Ranking variants of a minibinder against DNA-deoxyinosine glycosylase

The target was a bacterial DNA-deoxyinosine glycosylase.

Target sequence: MVRKASMSPVGSDDAVLLVLGSLPGEASLAAQRYYAHPRNQFWRLLGDAIGEPLATLDYEERLARLAARRIALWDVVSEATRSGSLDGAIRGATANPLADYVETHGDLRAVAFNGQTAAKIGRRALIGSALTLIDLPSSSPAYTLSYAAKADRWSVLGPLAPSAKSGRMA

Starting binder sequence: MTEPEEKEEIYDKYELFVIAIQATSNPDDVRTWISELETARRNTTSGLEYKFLSAIIEYGQEHLRRLLQ

Backbone model:
Amino acid sequence: MVRKASMSPVGSDDAVLLVLGSLPGEASLAAQRYYAHPRNQFWRLLGDAIGEPLATLDYEERLARLAARRIALWDVVSEATRSGSLDGAIRGATANPLADYVETHGDLRAVAFNGQTAAKIGRRALIGSALTLIDLPSSSPAYTLSYAAKADRWSVLGPLAPSAKSGRMA
Amino acid sequence: MTEPEEKEEIYDKYELFVIAIQATSNPDDVRTWISELETARRNTTSGLEYKFLSAIIEYGQEHLRRLLQ
Repeated sequence: MVRKASMSPVGSDDAVLLVLGSLPGEASLAAQRYYAHPRNQFWRLLGDAIGEPLATLDYEERLARLAARRIALWDVVSEATRSGSLDGAIRGATANPLADYVETHGDLRAVAFNGQTAAKIGRRALIGSALTLIDLPSSSPAYTLSYAAKADRWSVLGPLAPSAKSGRMA
Repeated sequence: MTEPEEKEEIYDKYELFVIAIQATSNPDDVRTWISELETARRNTTSGLEYKFLSAIIEYGQEHLRRLLQ
């Protein structure tokens, strides 16, 4: 198996909301699918926030629903080298070019950060931006805040996600 | 401070360990990080922090088992 070191952003060129994680997990890199770990709450949280049954859909349909709602996904870094100590920061991180993404996605209005590490890195990369920047509690199962409390915080995404494009006629 | 705010603050303190554990394929790194988290758990006087550290340690142990199979 050849594992890529990074994941490309997913979503349409007309995205209005970008959701950023910190960096891909081992399971996600191996599968080349965002949030592939079966216990990660991402798909349930996002689906509940925007009124889409994402958790029950296969991955290709999840991406189709996000594109129809003009939501894109990426991460703030593509890979990182880590020290073996508790107080070591992730070292050697390769930042994704978020400013270039924003420049080439002129409809973008908001960026949401999945977790505090993503927020710290992403806000630094987007200093001076006119975009609405939103910090979300991590979807990781290791973050044991109750699901209801996470979902309440994630619900702010609902008004930011447009109704599905003209697909209603098809 | 509300309980959700306190939990978020505690998680933020340890989030880099969660991120590192989930991203690594090296079991020796996972063992080292679990050991460091266990030390932090022994030293905390906060029941809430103890529970969070326990959840992160269990997460790391699951990841370690997966790497060793």

All structures and binding effects described here came from computation, and none was measured.

The first trial made the binder change Y11R, and the predicted result was a large loss of binding. In helix 1, the tyrosine had rested against target S138 and Y143; with arginine, the binder could not be placed reliably. A flexible, charged side chain was probably a poor substitute for an aromatic ring there.

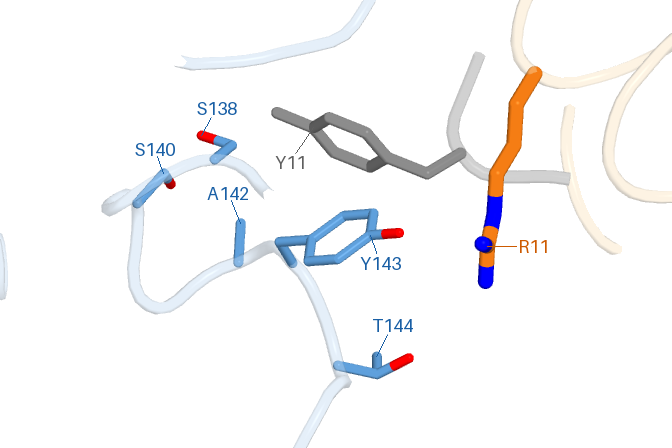
Y11R near target S138 and Y143, with the old side chain gray, the new one orange and target residues blue. Only one of the repeated predictions is pictured each time, with dashes for its possible hydrogen bonds; some don't hold up in repeat predictions, and the text doesn't count them.

For Q22D, in helix 1, the computation gave much tighter binding. Glutamine and aspartate both hydrogen-bonded through their backbone to the backbone of target E26, so the contacts did not explain the advantage of the shorter, acidic side chain. Q22D was carried forward.

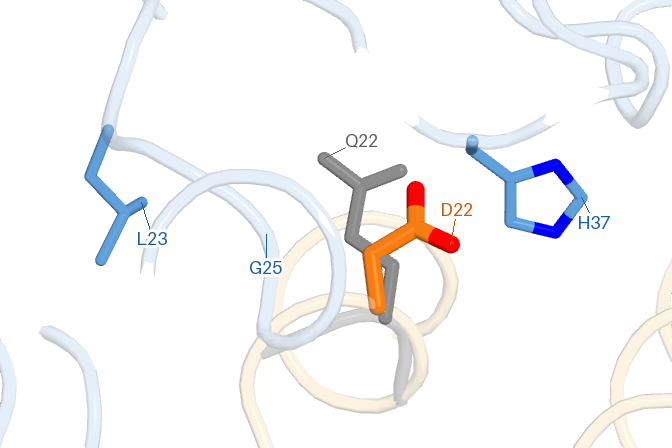
Q22D beside target L23, G25 and H37.

The pair E8T and Y59M was flagged for a large predicted affinity loss. Binder E8, in helix 1, had formed a hydrogen bond with target Q116 and a salt bridge with target R153, whereas threonine only grazed Q116. In helix 3, binder Y59 had lain against target P141 and A142, whereas methionine merely brushed target R39, S140 and A142. The binder also shifted, and neither change could be blamed alone.

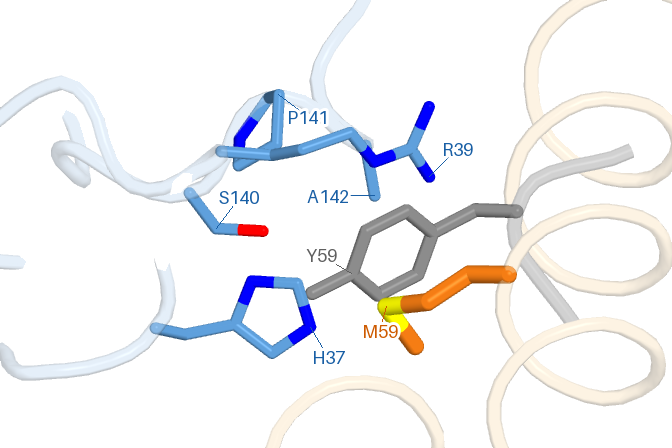
Y59M among target R39, S140, P141 and A142.

With A23N in place, the target was predicted to be engaged far worse than by the running best. The helix 1 alanine had skimmed target residues L23 through E26. Asparagine reached target K4, L23 and R82 and added hydrogen bonds, but binder W33 lost its contact with target L86. The extra bulk may have disturbed the fit nearby.

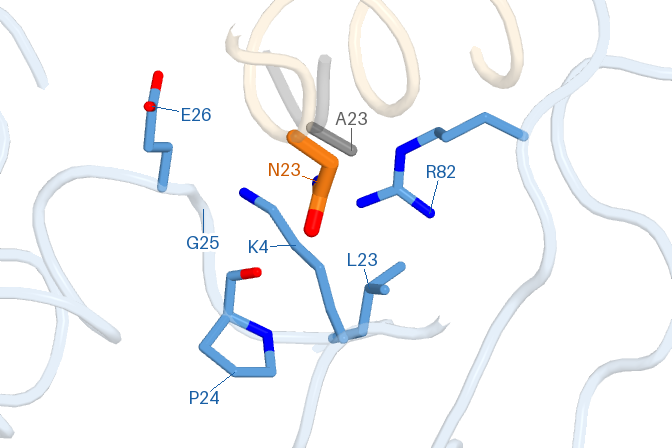
A23N near target K4, L23 and R82.

When the binder took on E8Q and I19H, the modelled result was a large loss of binding. Glutamine removed the charge that had paired with target R153, and histidine put a polar ring where binder I19, in helix 1, had nestled against target L23 and T117. Either could have mattered, and no dependable bound arrangement emerged.

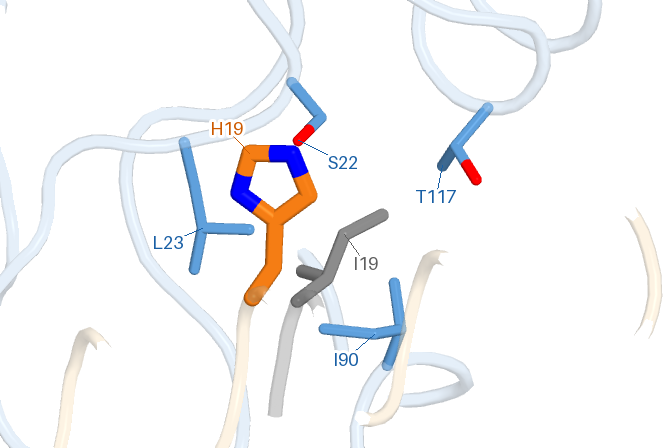
I19H among target S22, L23, I90 and T117.

Computed for D12N was tighter binding to the target. The helix 1 aspartate had touched target Q116 and formed a salt bridge with target K120. Asparagine kept only the Q116 contact, and binder E8 lost its hydrogen bond to that residue. These losses did not explain the gain, although a neutral amide may be cheaper to shield from water than a carboxylate. D12N joined Q22D in the running best.

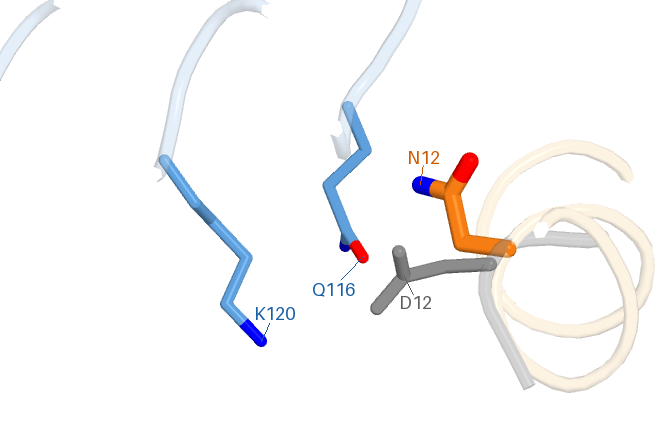
D12N beside target Q116 and K120.

The flag on E8K was a predicted affinity loss. The glutamate's salt bridge with target R153 gave way to a positive charge close to that arginine. This may have penalized lysine in this design, though one substitution could not establish a general rule about charge.

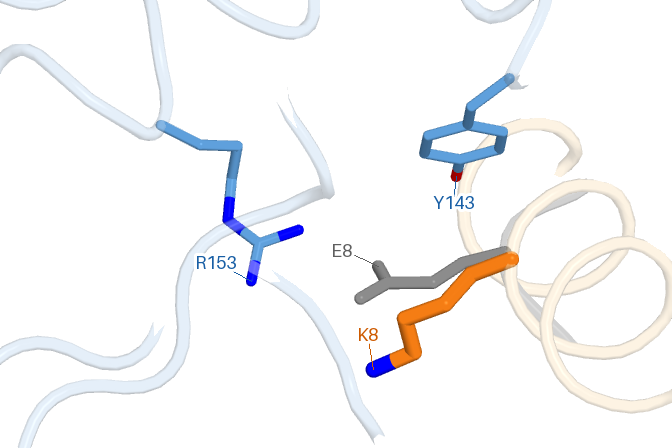
E8K near target Y143 and R153.

With N12I in place, modelled engagement of the target was worse than with the running best. Both side chains leaned on target Q116, so the contacts offered no explanation. A branched, nonpolar residue perhaps suited this polar neighborhood less well, and asparagine stayed.

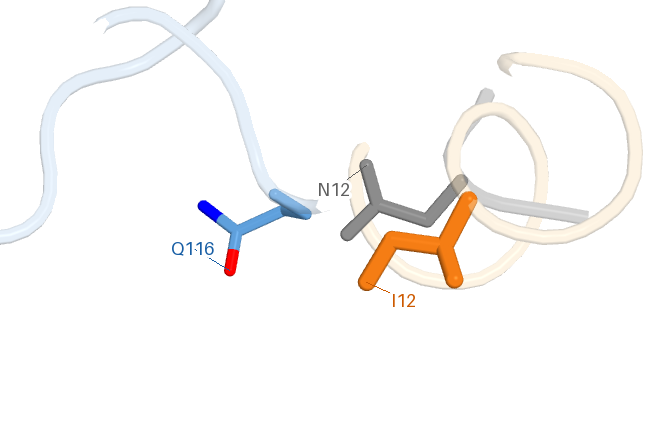
N12I next to target Q116.

Giving the binder Y11R and Y59F together led to a large predicted loss of binding. Binder Y11 had met target S138, A142 and Y143, and binder Y59 had met target P141 and A142, but the variant had no trustworthy placement. Y11R had done the same alone, making it the likelier cause and leaving the effect of Y59F unknown.

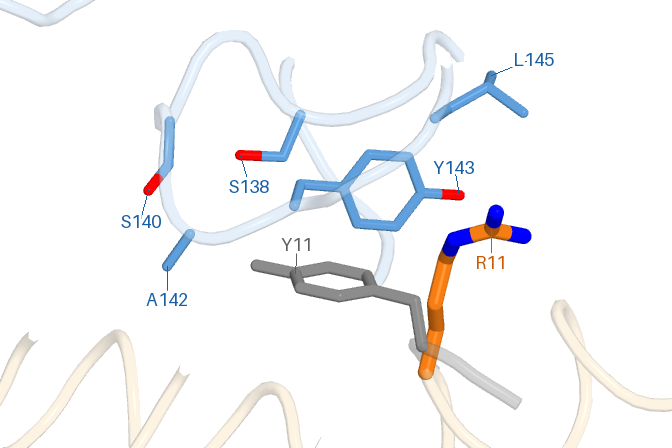
Y11R among target S138, A142, Y143 and L145.

For F52Q with Y59F, both in helix 3, binding was computed to be tighter. Binder F52 had simply rested on target Y143. Glutamine kept that contact and added hydrogen bonds to the target backbone at A142 and T144 and to the T144 side chain. Binder F59 retained the tyrosine's contacts with target P141 and A142 and also reached target H37. Satisfying the loop's polar groups plausibly helped, but neither change was tested alone. Both were carried forward.

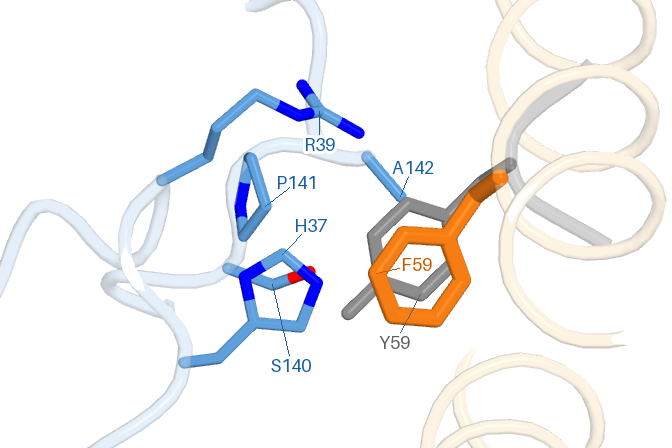
Y59F beside target H37, P141 and A142.

E8R was flagged as making little difference to predicted affinity. In the running best, the glutamate had contacted target Y143 and paired with target R153; arginine instead brought a like charge near R153. Charge alone therefore could not account for the earlier lysine result, and either the side chain or the updated binder may have made the difference. E8 was retained.

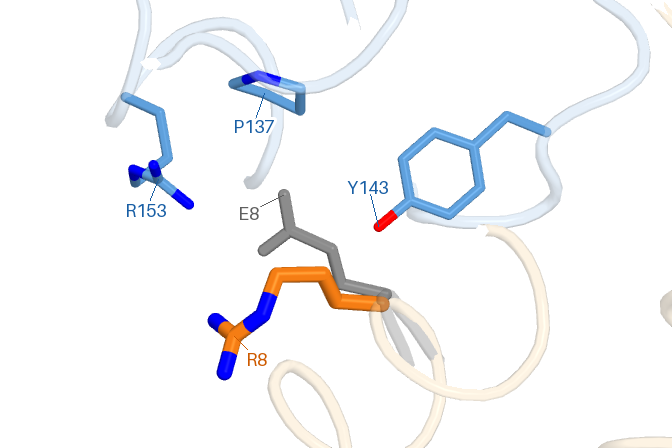
E8R near target P137, Y143 and R153.

With K7V in place, the target was predicted to be engaged about as well as by the running best. Lysine and valine at this helix 1 position both touched target L145, suggesting that either offered enough hydrocarbon for the leucine. Binder E8 lost its backbone hydrogen bond to target Y143 at no evident cost. The change was not kept.

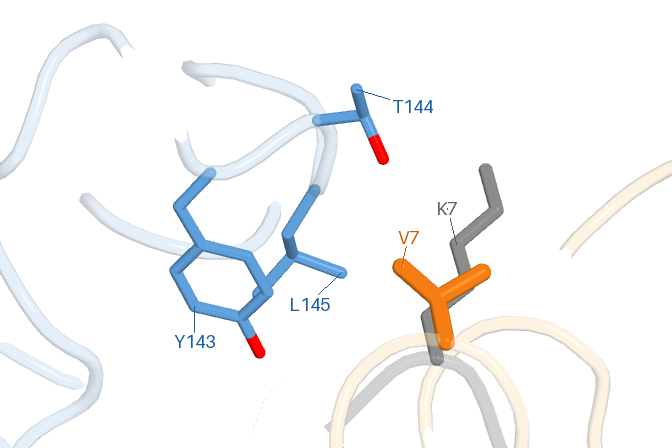
K7V beside target Y143, T144 and L145.

When the binder took on K7F and Y11M, the prediction was a loss of binding. Phenylalanine kept the lysine's contact with target L145 and added target Y143, while methionine kept Y143 but lost the tyrosine's contact with target S138. Nearby contacts rearranged, with binder E8 leaving target Y143. Losing the tyrosine ring was a plausible cause, though the trial did not isolate it.

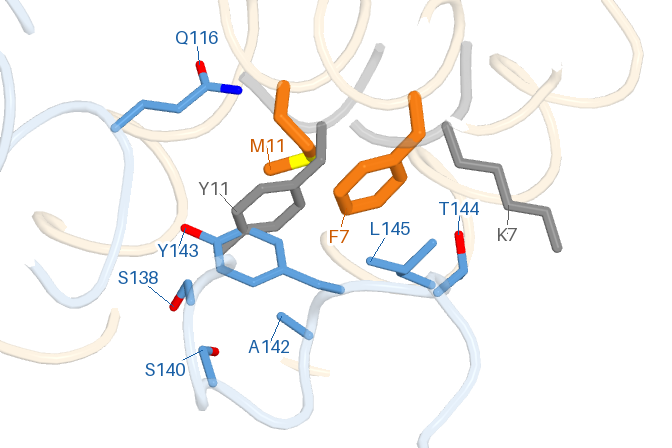
Y11M and K7F among target S138, Y143 and L145.

Computation for E15Y with A23K gave much weaker binding. Binder E15, in helix 1, had hydrogen-bonded to the target backbone at Q116 and T117 and to the T117 side chain; tyrosine touched both residues without those bonds. Lysine extended beyond the alanine's light contacts to target A80 and A89, hydrogen-bonding to the latter's backbone. The lost carboxylate, the added bulk or both could have been responsible.

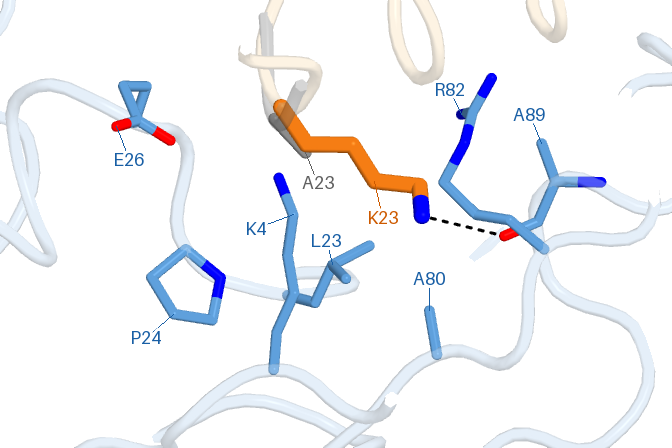
A23K near target L23, A80 and A89.

Y11L drew a flag for a predicted affinity loss. Leucine stayed against target Y143 but exchanged target S138 for L145, while binder K7 and E8 lost their respective contacts with target L145 and Y143. Hydrophobicity alone apparently could not replace the shape and reach of tyrosine.

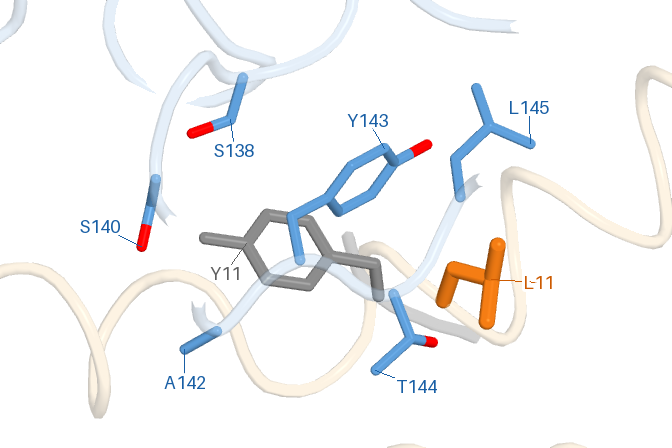
Y11L beside target S138, Y143 and L145.

With F59N and R66H in helix 3, modelled engagement was about as good as with the running best. Asparagine gave up the ring's contacts with target H37 and P141, kept target A142 and hydrogen-bonded to target R39. Histidine replaced the arginine's salt bridge to target E26 with a hydrogen bond. Gains and losses may have balanced, and neither change was kept.

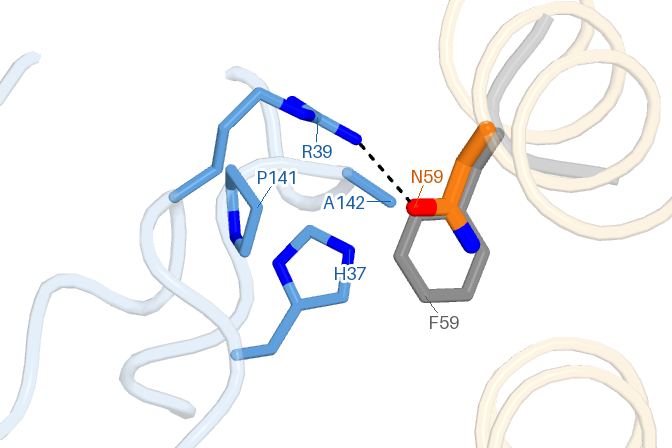
F59N among target H37, R39, P141 and A142.

The best design overall carried D12N, Q22D, F52Q and Y59F. It ranked far above the start in predicted binding, and its interface was modelled with confidence.

Final binder sequence: MTEPEEKEEIYNKYELFVIAIDATSNPDDVRTWISELETARRNTTSGLEYKQLSAIIEFGQEHLRRLLQ

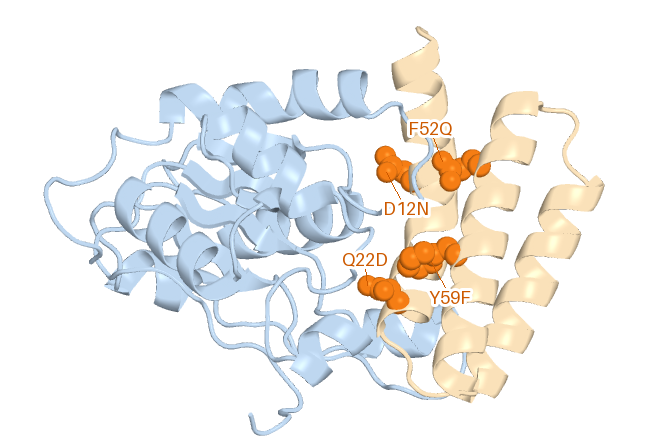
The whole final complex, with the target pale blue, the binder pale orange and the side chains changed by D12N, Q22D, F52Q and Y59F as orange spheres.

Taken together, the predictions favored an interface carried mainly by binder helices 1 and 3. In helix 1, the clearest preferences were for aspartate at 22, tyrosine at 11 against target S138 and Y143, a small neutral amide at 12, and a small residue at 23. The best design also kept glutamate at 15, bonded to target Q116 and T117, and hydrophobic side chains at 16 through 19 and at 33 in helix 2, facing target L23, L86, I90 and A142, although none of these was varied alone.

In helix 3, the predictions favored glutamine at 52 together with phenylalanine at 59, along the target loop from P141 to T144. They tolerated asparagine at 59 paired with histidine at 66 and, back in helix 1, valine at 7 or arginine at 8. They disfavored replacing binder Y11, enlarging binder A23, isoleucine at 12 and lysine at 8, as well as the pairs that included E15Y, I19H or Y59M. Added contacts alone were no assurance of better predicted binding.